Our target is a family IA HAD hydrolase from Enterococcus: MQAVIFDMDGVLIDTEKVSKQAFTKAFESVDLKFTEELYQKILGRSLKDIEVFLEETLHYPNIARQIIQQREIEFAKYYQTHPVEVKTGIFDFLAFIKNRRLKTAVATSAKESIAVPLLEQAGLIQHFDTLTFGSQVKKAKPHPEIFLKAAASLAVRPEETIVIEDSESGIIAANQGGFQAVFIPETKPTKTFSQQYNFAYYQKVQDFQASLQN

We start from a minibinder of 72 residues: SDKEKIEKGKEELEKITEEEPDNMGDRVIKVYDDLPEDIRKKYEKAEKDLEKAGNNKDAVLIIALQLLLVLA

Backbone model:
């Protein structure tokens, strides 16, 4: 084992509630409702993929673009007056893997202009040897490109690298890239998903850390 | 089938939003009425909003776009 690659949202920091609120406000700005059903359809997708989905669904590219632009404004605005919430146990885990001299990277679907300020504000950015952003890849998760790029930047092999993810698309990407996948989702994975893909499941990062100490 | 009704409704809504015809309200009401009952019950507010919109093209367009998101 030579490295750990972290997804940002839902793994390092908790931004889901803020993202949902930002989309709600963005849809309201064009007199549309952001329903729970719609939220479930876009959950875990990149903003680029969501914009394409909206363009294809609404047949009004300007409205789709306006929604994405307003969502980014509302998301950034929230963090001007509110702290970034670091997931419980992350700082202890980062210290633990540093003591084992493992290389560390962030691989996030977020743009650099969003991710870097959040990681800086959270006090996390100095703990990583490299950062890889959604803007640096052509294909989003479940394609493995972002994880392969992160591993290349660390000069490590996928089979000797752990990927920590909270999403099904991220686990699929890690499998396709030949990585060792660790899945820490909000809800327990389904039996069907667990039968199709390879991963170690934990409810929280502290449980994963404990498994490495035994 | 319910799947066929949904696809037919999606196709008509796409056409309505692209063309923006003078009779948008009447056409969107027909699409809504032809949707499966379980879909119509989830989005009962759309029926009331369509009645209030009447011939207001901007209001009807917003309702049509919302229905497309629902059916996506």
């Amino acid at each position: 084992m030579q490295a750990v690659i972290f997804d940002m949202d839902g793994v390092l920091i908790d931004t889901e509630k803020v993202s949902k609120q930002a989309f709600t406000k963005a849809f309201e700005s064009v007199d549309l409702k952001f329903t729970e059903e719609l939220y479930q359809k876009i959950l875990g997708r990149s903003l680029k993929d969501i914009e394409v989905f909206l363009e294809e669904t609404l047949h009004y590219p300007n409205i789709a673009r306006q929604i994405i632009q307003q969502r980014e404004i509302e998301f950034a605005k929230y963090y001007q007056t509110h702290p970034v919430e670091v997931k419980t146990g992350i700082f202890d885990f980062l210290a633990f893997i540093k003591n084992r001299r493992l290389k560390t990277a962030v691989a996030t679907s977020a743009k650099e202009s969003i991710a870097v300020p959040l990681l800086e504000q959270a006090g996390l950015i100095q703990h990583f040897d490299t950062l890889t952003f959604g803007s640096q890849v052509k294909k989003a998760k479940p394609h493995p490109e972002i994880f392969l790029k992160a591993a290349a930047s660390l000069a490590v092999r996928p089979e000797e690298t752990i990927v920590i993810e909270d999403s099904e698309s991220g686990i699929i990407a890690a499998n396709q890239g030949g990585f060792q996948a660790v899945f820490i989702p909000e809800t327990k994975p389904t039996k069907t998903f667990s039968q199709q893909y390879n991963f170690a499941y934990y409810q929280k990062v502290q449980d994963f850390q404990a498994s490495l100490q035994n | 089938s319910d799947k066929e009704k949904i696809e037919k409704g999606k196709e008509e809504l796409e056409k309505i939003t692209e063309e923006e015809p003078d009779n948008m309200g009447d056409r969107v009401i027909k699409v809504y009425d032809d949707l499966p009952e379980d879909i119509r019950k989830k989005y009962e507010k759309a029926e009331k909003d369509l009645e209030k919109a009447g011939n207001n093209k901007d209001a009807v367009l917003i309702i049509a776009l919302q229905l497309l998101l629902v059916l996506a």

The site is built from helices and neighboring loops of the target. F27, L32, L38 and L58 form a hydrophobic patch, and around it lie D31, K33, E37, K41, F53, T57, H59 and Y60. The binder covers this surface mainly with its fifth helix, using L61, I62, L65, Q66, L68 and L69. Just beyond that helix, its A72 rests against the target's F53 and T57 and makes a backbone hydrogen bond to K41. At the edges, the binder's E14 hydrogen bonds to the target's H59, its T17 and E20 to Y60, and its Y43 to E37.

The structures we discuss are modeled, and every effect on binding is an estimate that no experiment has tested. We compare each variant with the baseline, meaning the best design up to that point.

We begin with L71D, in the binder's fifth helix, and predicted affinity is far lower. The leucine only grazes the target's K41, yet with aspartate the binder has no reliable placement on the target. So slight a contact hardly explains the loss. Aspartate is a poor helix former, and it may unsettle the end of the binding helix. We keep the leucine.

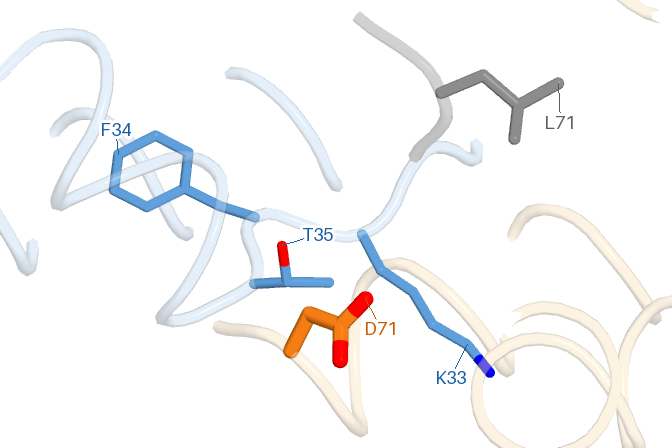
L71D is overlaid on the baseline pose near target K33, F34 and T35, with the old side chain in gray, the new one in orange and the target's residues in blue. Each close-up shows one of several predicted models, with close polar atoms joined by dashes; the text goes by what most predictions agree on, which may be fewer bonds.

A turn back along that helix, L68Y is expected to be a much weaker binder. The original leucine lies against the target's L58, a simple pairing of aliphatic side chains. With tyrosine, the modeled binding mode becomes uncertain, possibly because a rigid ring with a polar tip does not fit the same space. The baseline stays.

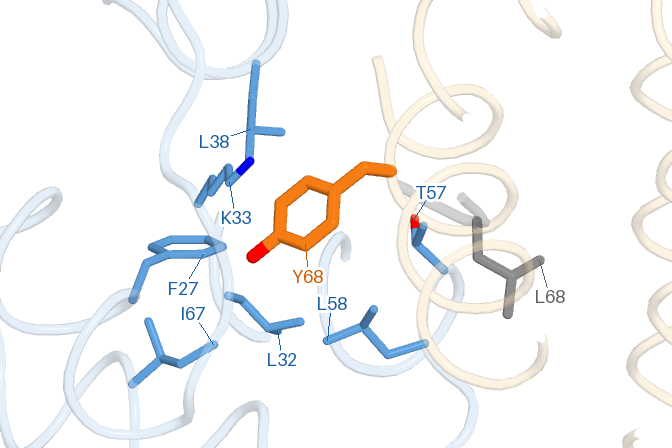
L68Y is overlaid on the baseline pose, among target residues including F27, L32, L38 and L58.

Now take Y43W, in a loop of the binder. Predicted affinity is higher. Tyrosine hydrogen bonds to the target's E37, whereas tryptophan gives up that bond and merely brushes the target's K33. These contacts do not account for the gain, although the larger ring might help the loop settle against the rest of the binder. We carry W43 forward in the new baseline.

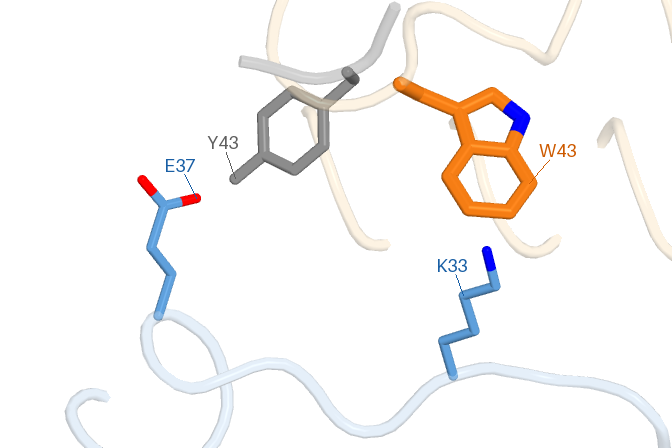
Y43W is shown beside target K33 and E37.

Back on the fifth helix, L69W is expected to hurt binding badly. This leucine sits in the middle of the hydrophobic patch, touching the target's F27, L32, L38 and L58. The tryptophan variant yields no dependable model of the complex. Both side chains are hydrophobic, so the likely problem is size and shape, with too little room for an indole ring. L69 stays.

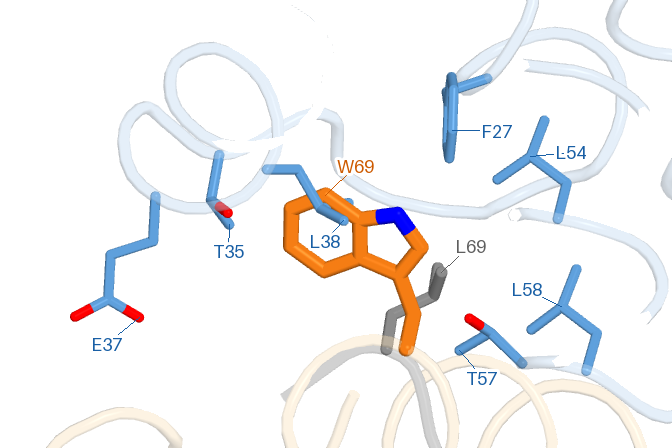
L69W is superimposed on the baseline pose, with target F27, L38, L54 and L58 among its neighbors.

With L65M, on the same face of the helix, predicted affinity is lower. In the current baseline, leucine contacts the target's L32, L58 and Y60. Methionine keeps L58 and Y60 but loses L32, while elsewhere the binder's T17 gains a backbone hydrogen bond to Y60 that this baseline lacks. The branched leucine probably fills the space better than a slender, flexible methionine, and we retain it.

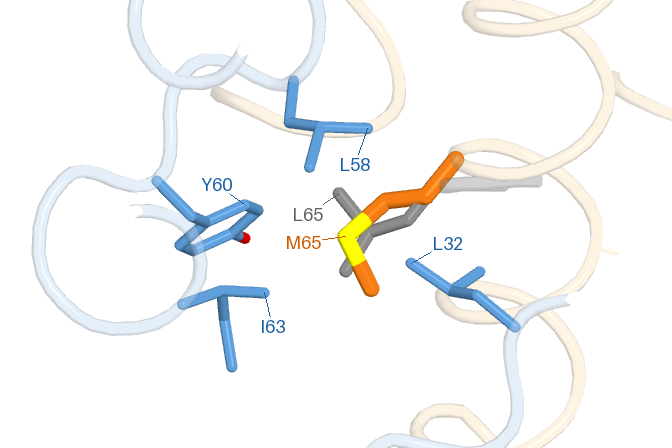
L65M appears with target L32, L58, Y60 and I63.

Next door, Q66W gives what is expected to be a far weaker binder. Glutamine does double duty here: it leans on the target's L32 and K33, and it hydrogen bonds to the K33 backbone. With tryptophan, the binder cannot be placed with any certainty. A bulky ring presumably cannot reproduce the amide's close approach to the target's main chain. We keep Q66.

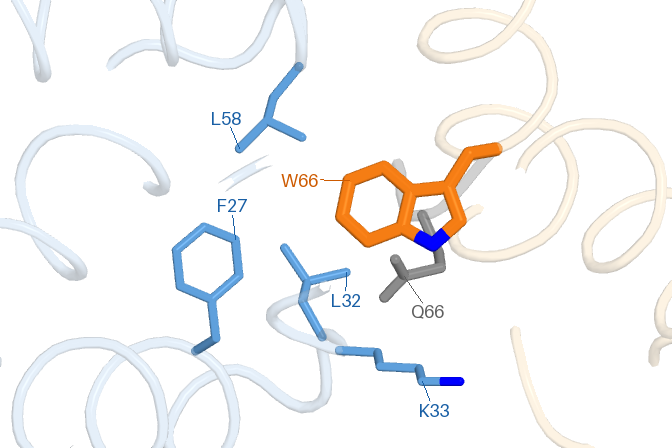
Q66W is seen alongside target F27, L32, K33 and L58.

The substitution L50F, in the binder's fourth helix, is expected to hurt. Neither side chain makes lasting contact with the target, but contacts shift around the target's Y60. The binder's T17 gains packing and a backbone hydrogen bond there, while its E20 loses a hydrogen bond. That suggests an indirect effect, perhaps from the larger ring changing how the binder's helices fit together. The baseline is unchanged.

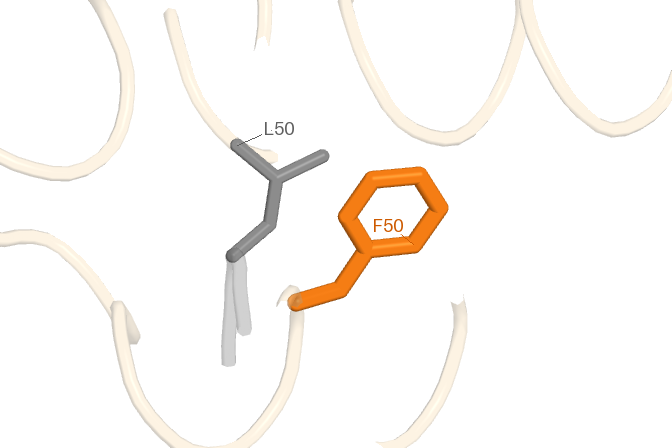
L50F is shown with no target residue near enough to draw.

We return to the fifth helix for Q66D, and predicted affinity is much lower. Glutamine reaches the target's L32 and K33, including the K33 backbone, whereas the aspartate variant has no well-defined binding mode. Aspartate is shorter and charged, and its side chain cannot donate a hydrogen bond. Taken with Q66W, this suggests that glutamine's length and neutral amide both suit the spot, and it remains in place.

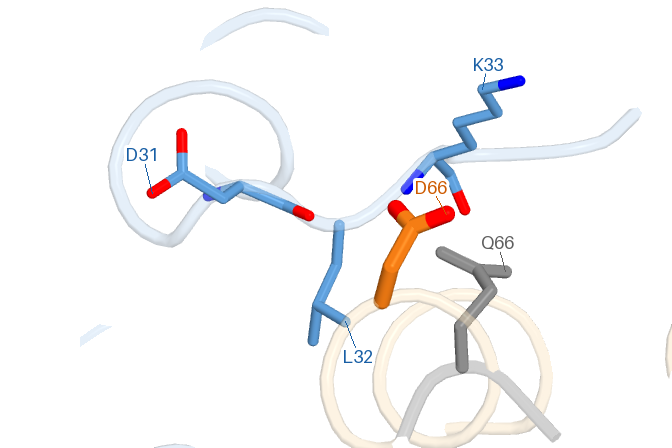
Q66D is overlaid on the baseline pose next to target D31, L32 and K33.

Earlier in that helix, I62W is expected to be a much weaker binder. Isoleucine touches the target's D31. Tryptophan instead meets the target's V30, L32 and I63, which sounds attractive for a hydrophobic ring, but the binder's L68 loses its contact with the target's L58. One reading is that the ring props the helix out of position, gaining local packing at a cost farther along. We stay with isoleucine.

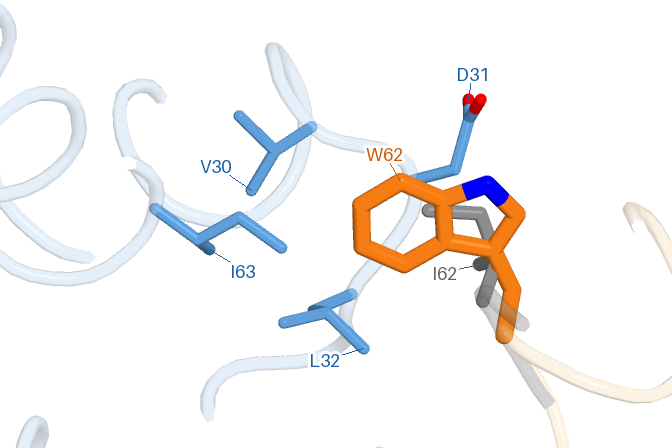
I62W is drawn with target V30, D31, L32 and I63.

For L69E, also in the fifth helix, predicted affinity is far lower. Leucine nestles among the target's F27, L32, L38 and L58, and with glutamate no convincing bound arrangement emerges. Burying a carboxylate there would mean stripping away its water with little in return. Alongside L69W, the inference is that this position needs both nonpolar character and moderate size, so leucine stays.

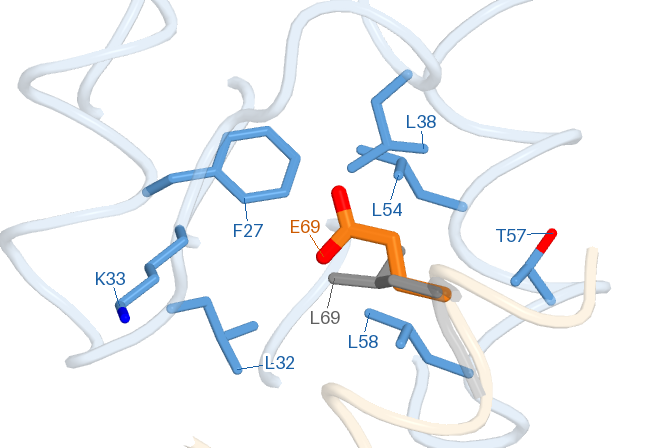
L69E is superimposed on the baseline pose, surrounded by target residues including F27, L32, L38 and L58.

E20K reverses a charge in a binder loop and is expected to hurt severely. Glutamate can accept a hydrogen bond from the target's Y60, and the two are bonded in the baseline. The lysine variant leaves the binder's position unresolved. Lysine cannot act as that acceptor, but the bond alone may not explain so large an effect; the positive charge could also disturb the binder's own loop. We retain E20.

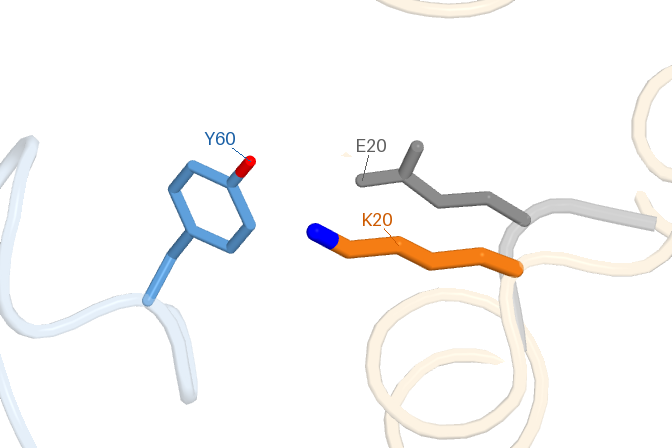
E20K is overlaid on the baseline pose beside target Y60.

E14R reverses a charge in the binder's first helix, and this variant is expected to be a stronger binder. Glutamate lies against the target's H59 and hydrogen bonds to it. Arginine still rests on H59 but bonds to the backbone of the target's E56 and T57. Its long reach and guanidinium donors suit exposed carbonyls near the end of a helix, which plausibly explains the gain. Notice that the binder's E20 loses its bond to the target's Y60, so that bond appears dispensable here. R14 joins W43 in the baseline.

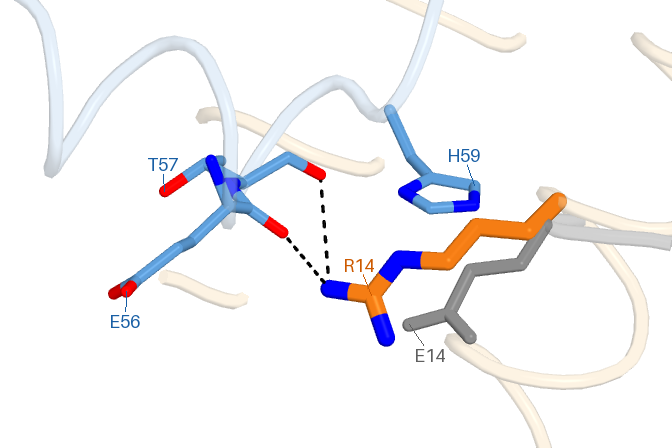
E14R is shown with target E56, T57 and H59.

In the binder's second helix, I29E leaves predicted affinity about the same. Neither isoleucine nor glutamate engages the target consistently, which may be why such a sharp change in chemistry passes with little effect. The substitution is not carried forward.

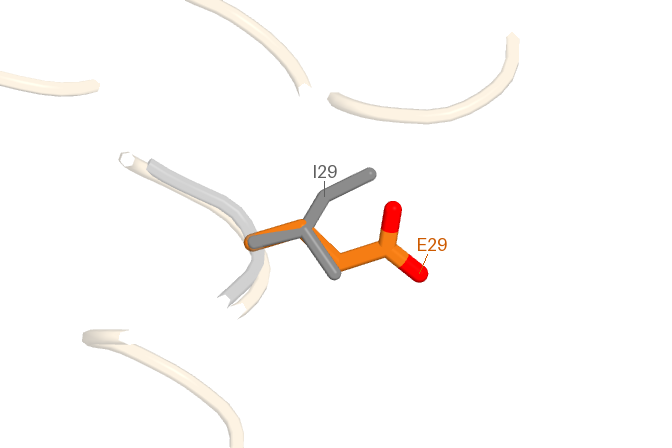
I29E appears without target residues, since none lies close enough to draw.

With I62K, on the fifth helix, expected binding is essentially unchanged. Lysine preserves isoleucine's contact with the target's D31 and adds a hydrogen bond to the backbone of the target's V30. That bond may only repay the cost of ordering a flexible side chain and drawing it out of water. The baseline keeps isoleucine.

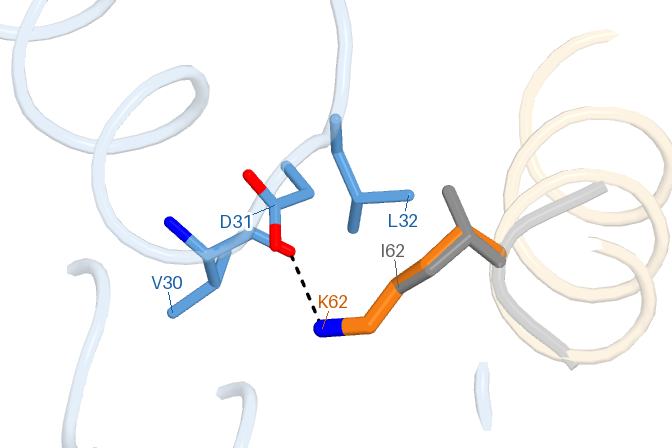
I62K is seen next to target V30, D31 and L32.

L68Y now comes up on the baseline carrying W43 and R14, and predicted affinity is again far lower. Leucine still sits against the target's L58, and the tyrosine variant again lacks a trustworthy placement. The gains elsewhere apparently cannot offset a poor fit on the fifth helix, so L68 remains.

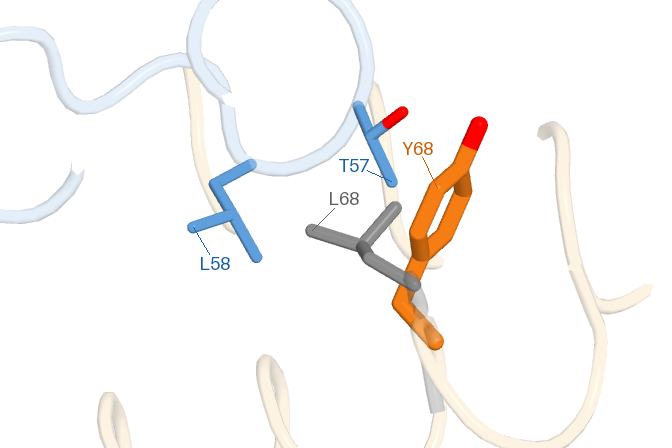
L68Y is drawn beside target T57 and L58.

The substitution I62R, on the same helix, is expected to make little difference to binding. Like lysine, arginine maintains the contact that isoleucine has with the target's D31 and bonds to the V30 backbone. Meanwhile, the binder's Q66 loses its packing against the target's L32. Position 62 seems to accommodate long, flexible side chains more readily than a broad, rigid ring, but without a net benefit. We keep I62.

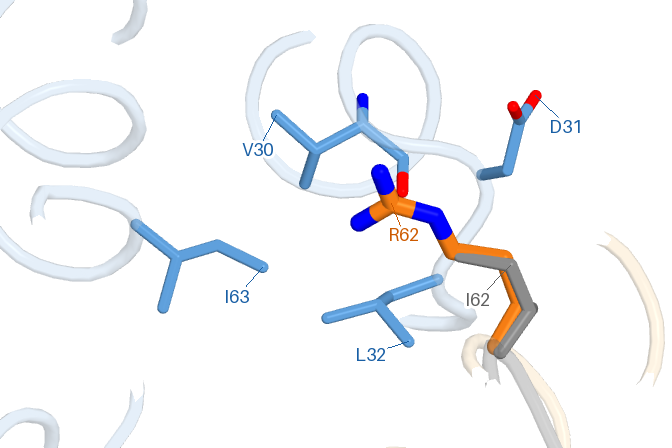
I62R is shown among target V30, D31, L32 and I63.

The best design in this series carries Y43W and E14R. It is expected to be a much stronger binder than the starting design, and its interface is modeled with confidence.

Here is its sequence: SDKEKIEKGKEELRKITEEEPDNMGDRVIKVYDDLPEDIRKKWEKAEKDLEKAGNNKDAVLIIALQLLLVLA

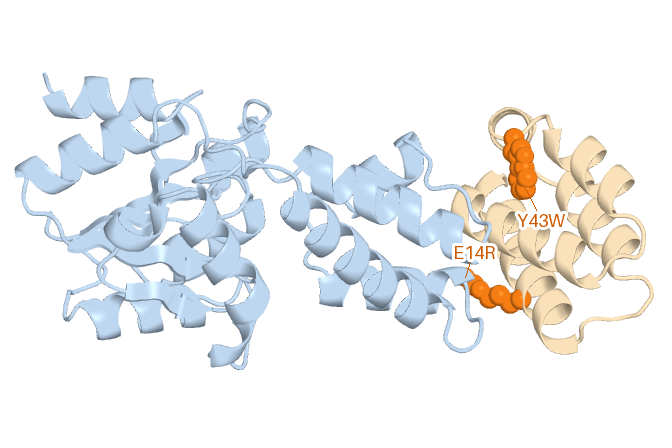
The whole final complex has the target in pale blue and the binder in pale orange, with the side chains from E14R and Y43W as orange spheres.

So what does this target want from a binder? The predictions favor a helix that lays leucines across the hydrophobic patch: the binder's L69 among the target's F27, L32, L38 and L58, its L68 against L58, and its L65 against L58 and Y60. Beside them, they favor glutamine at binder position 66, bonding to the target's K33 backbone. The binder's L61 and A72 extend the interface at either end, though neither is varied here.

Around that core, the predictions favor arginine at binder position 14, reaching the backbone of the target's E56 and T57, and tryptophan at 43, for reasons the contacts leave open. Position 62 accepts isoleucine, lysine or arginine about equally. What they disfavor most in the binder is a large aromatic ring at 62, 66, 68 or 69, aspartate at 66 or 71, glutamate at 69, and lysine at 20. Methionine at 65 and phenylalanine at 50 carry smaller but clear predicted costs. In short, the modeled preference is for medium-sized aliphatic side chains at the center, with hydrogen bonds to the target's backbone around the rim.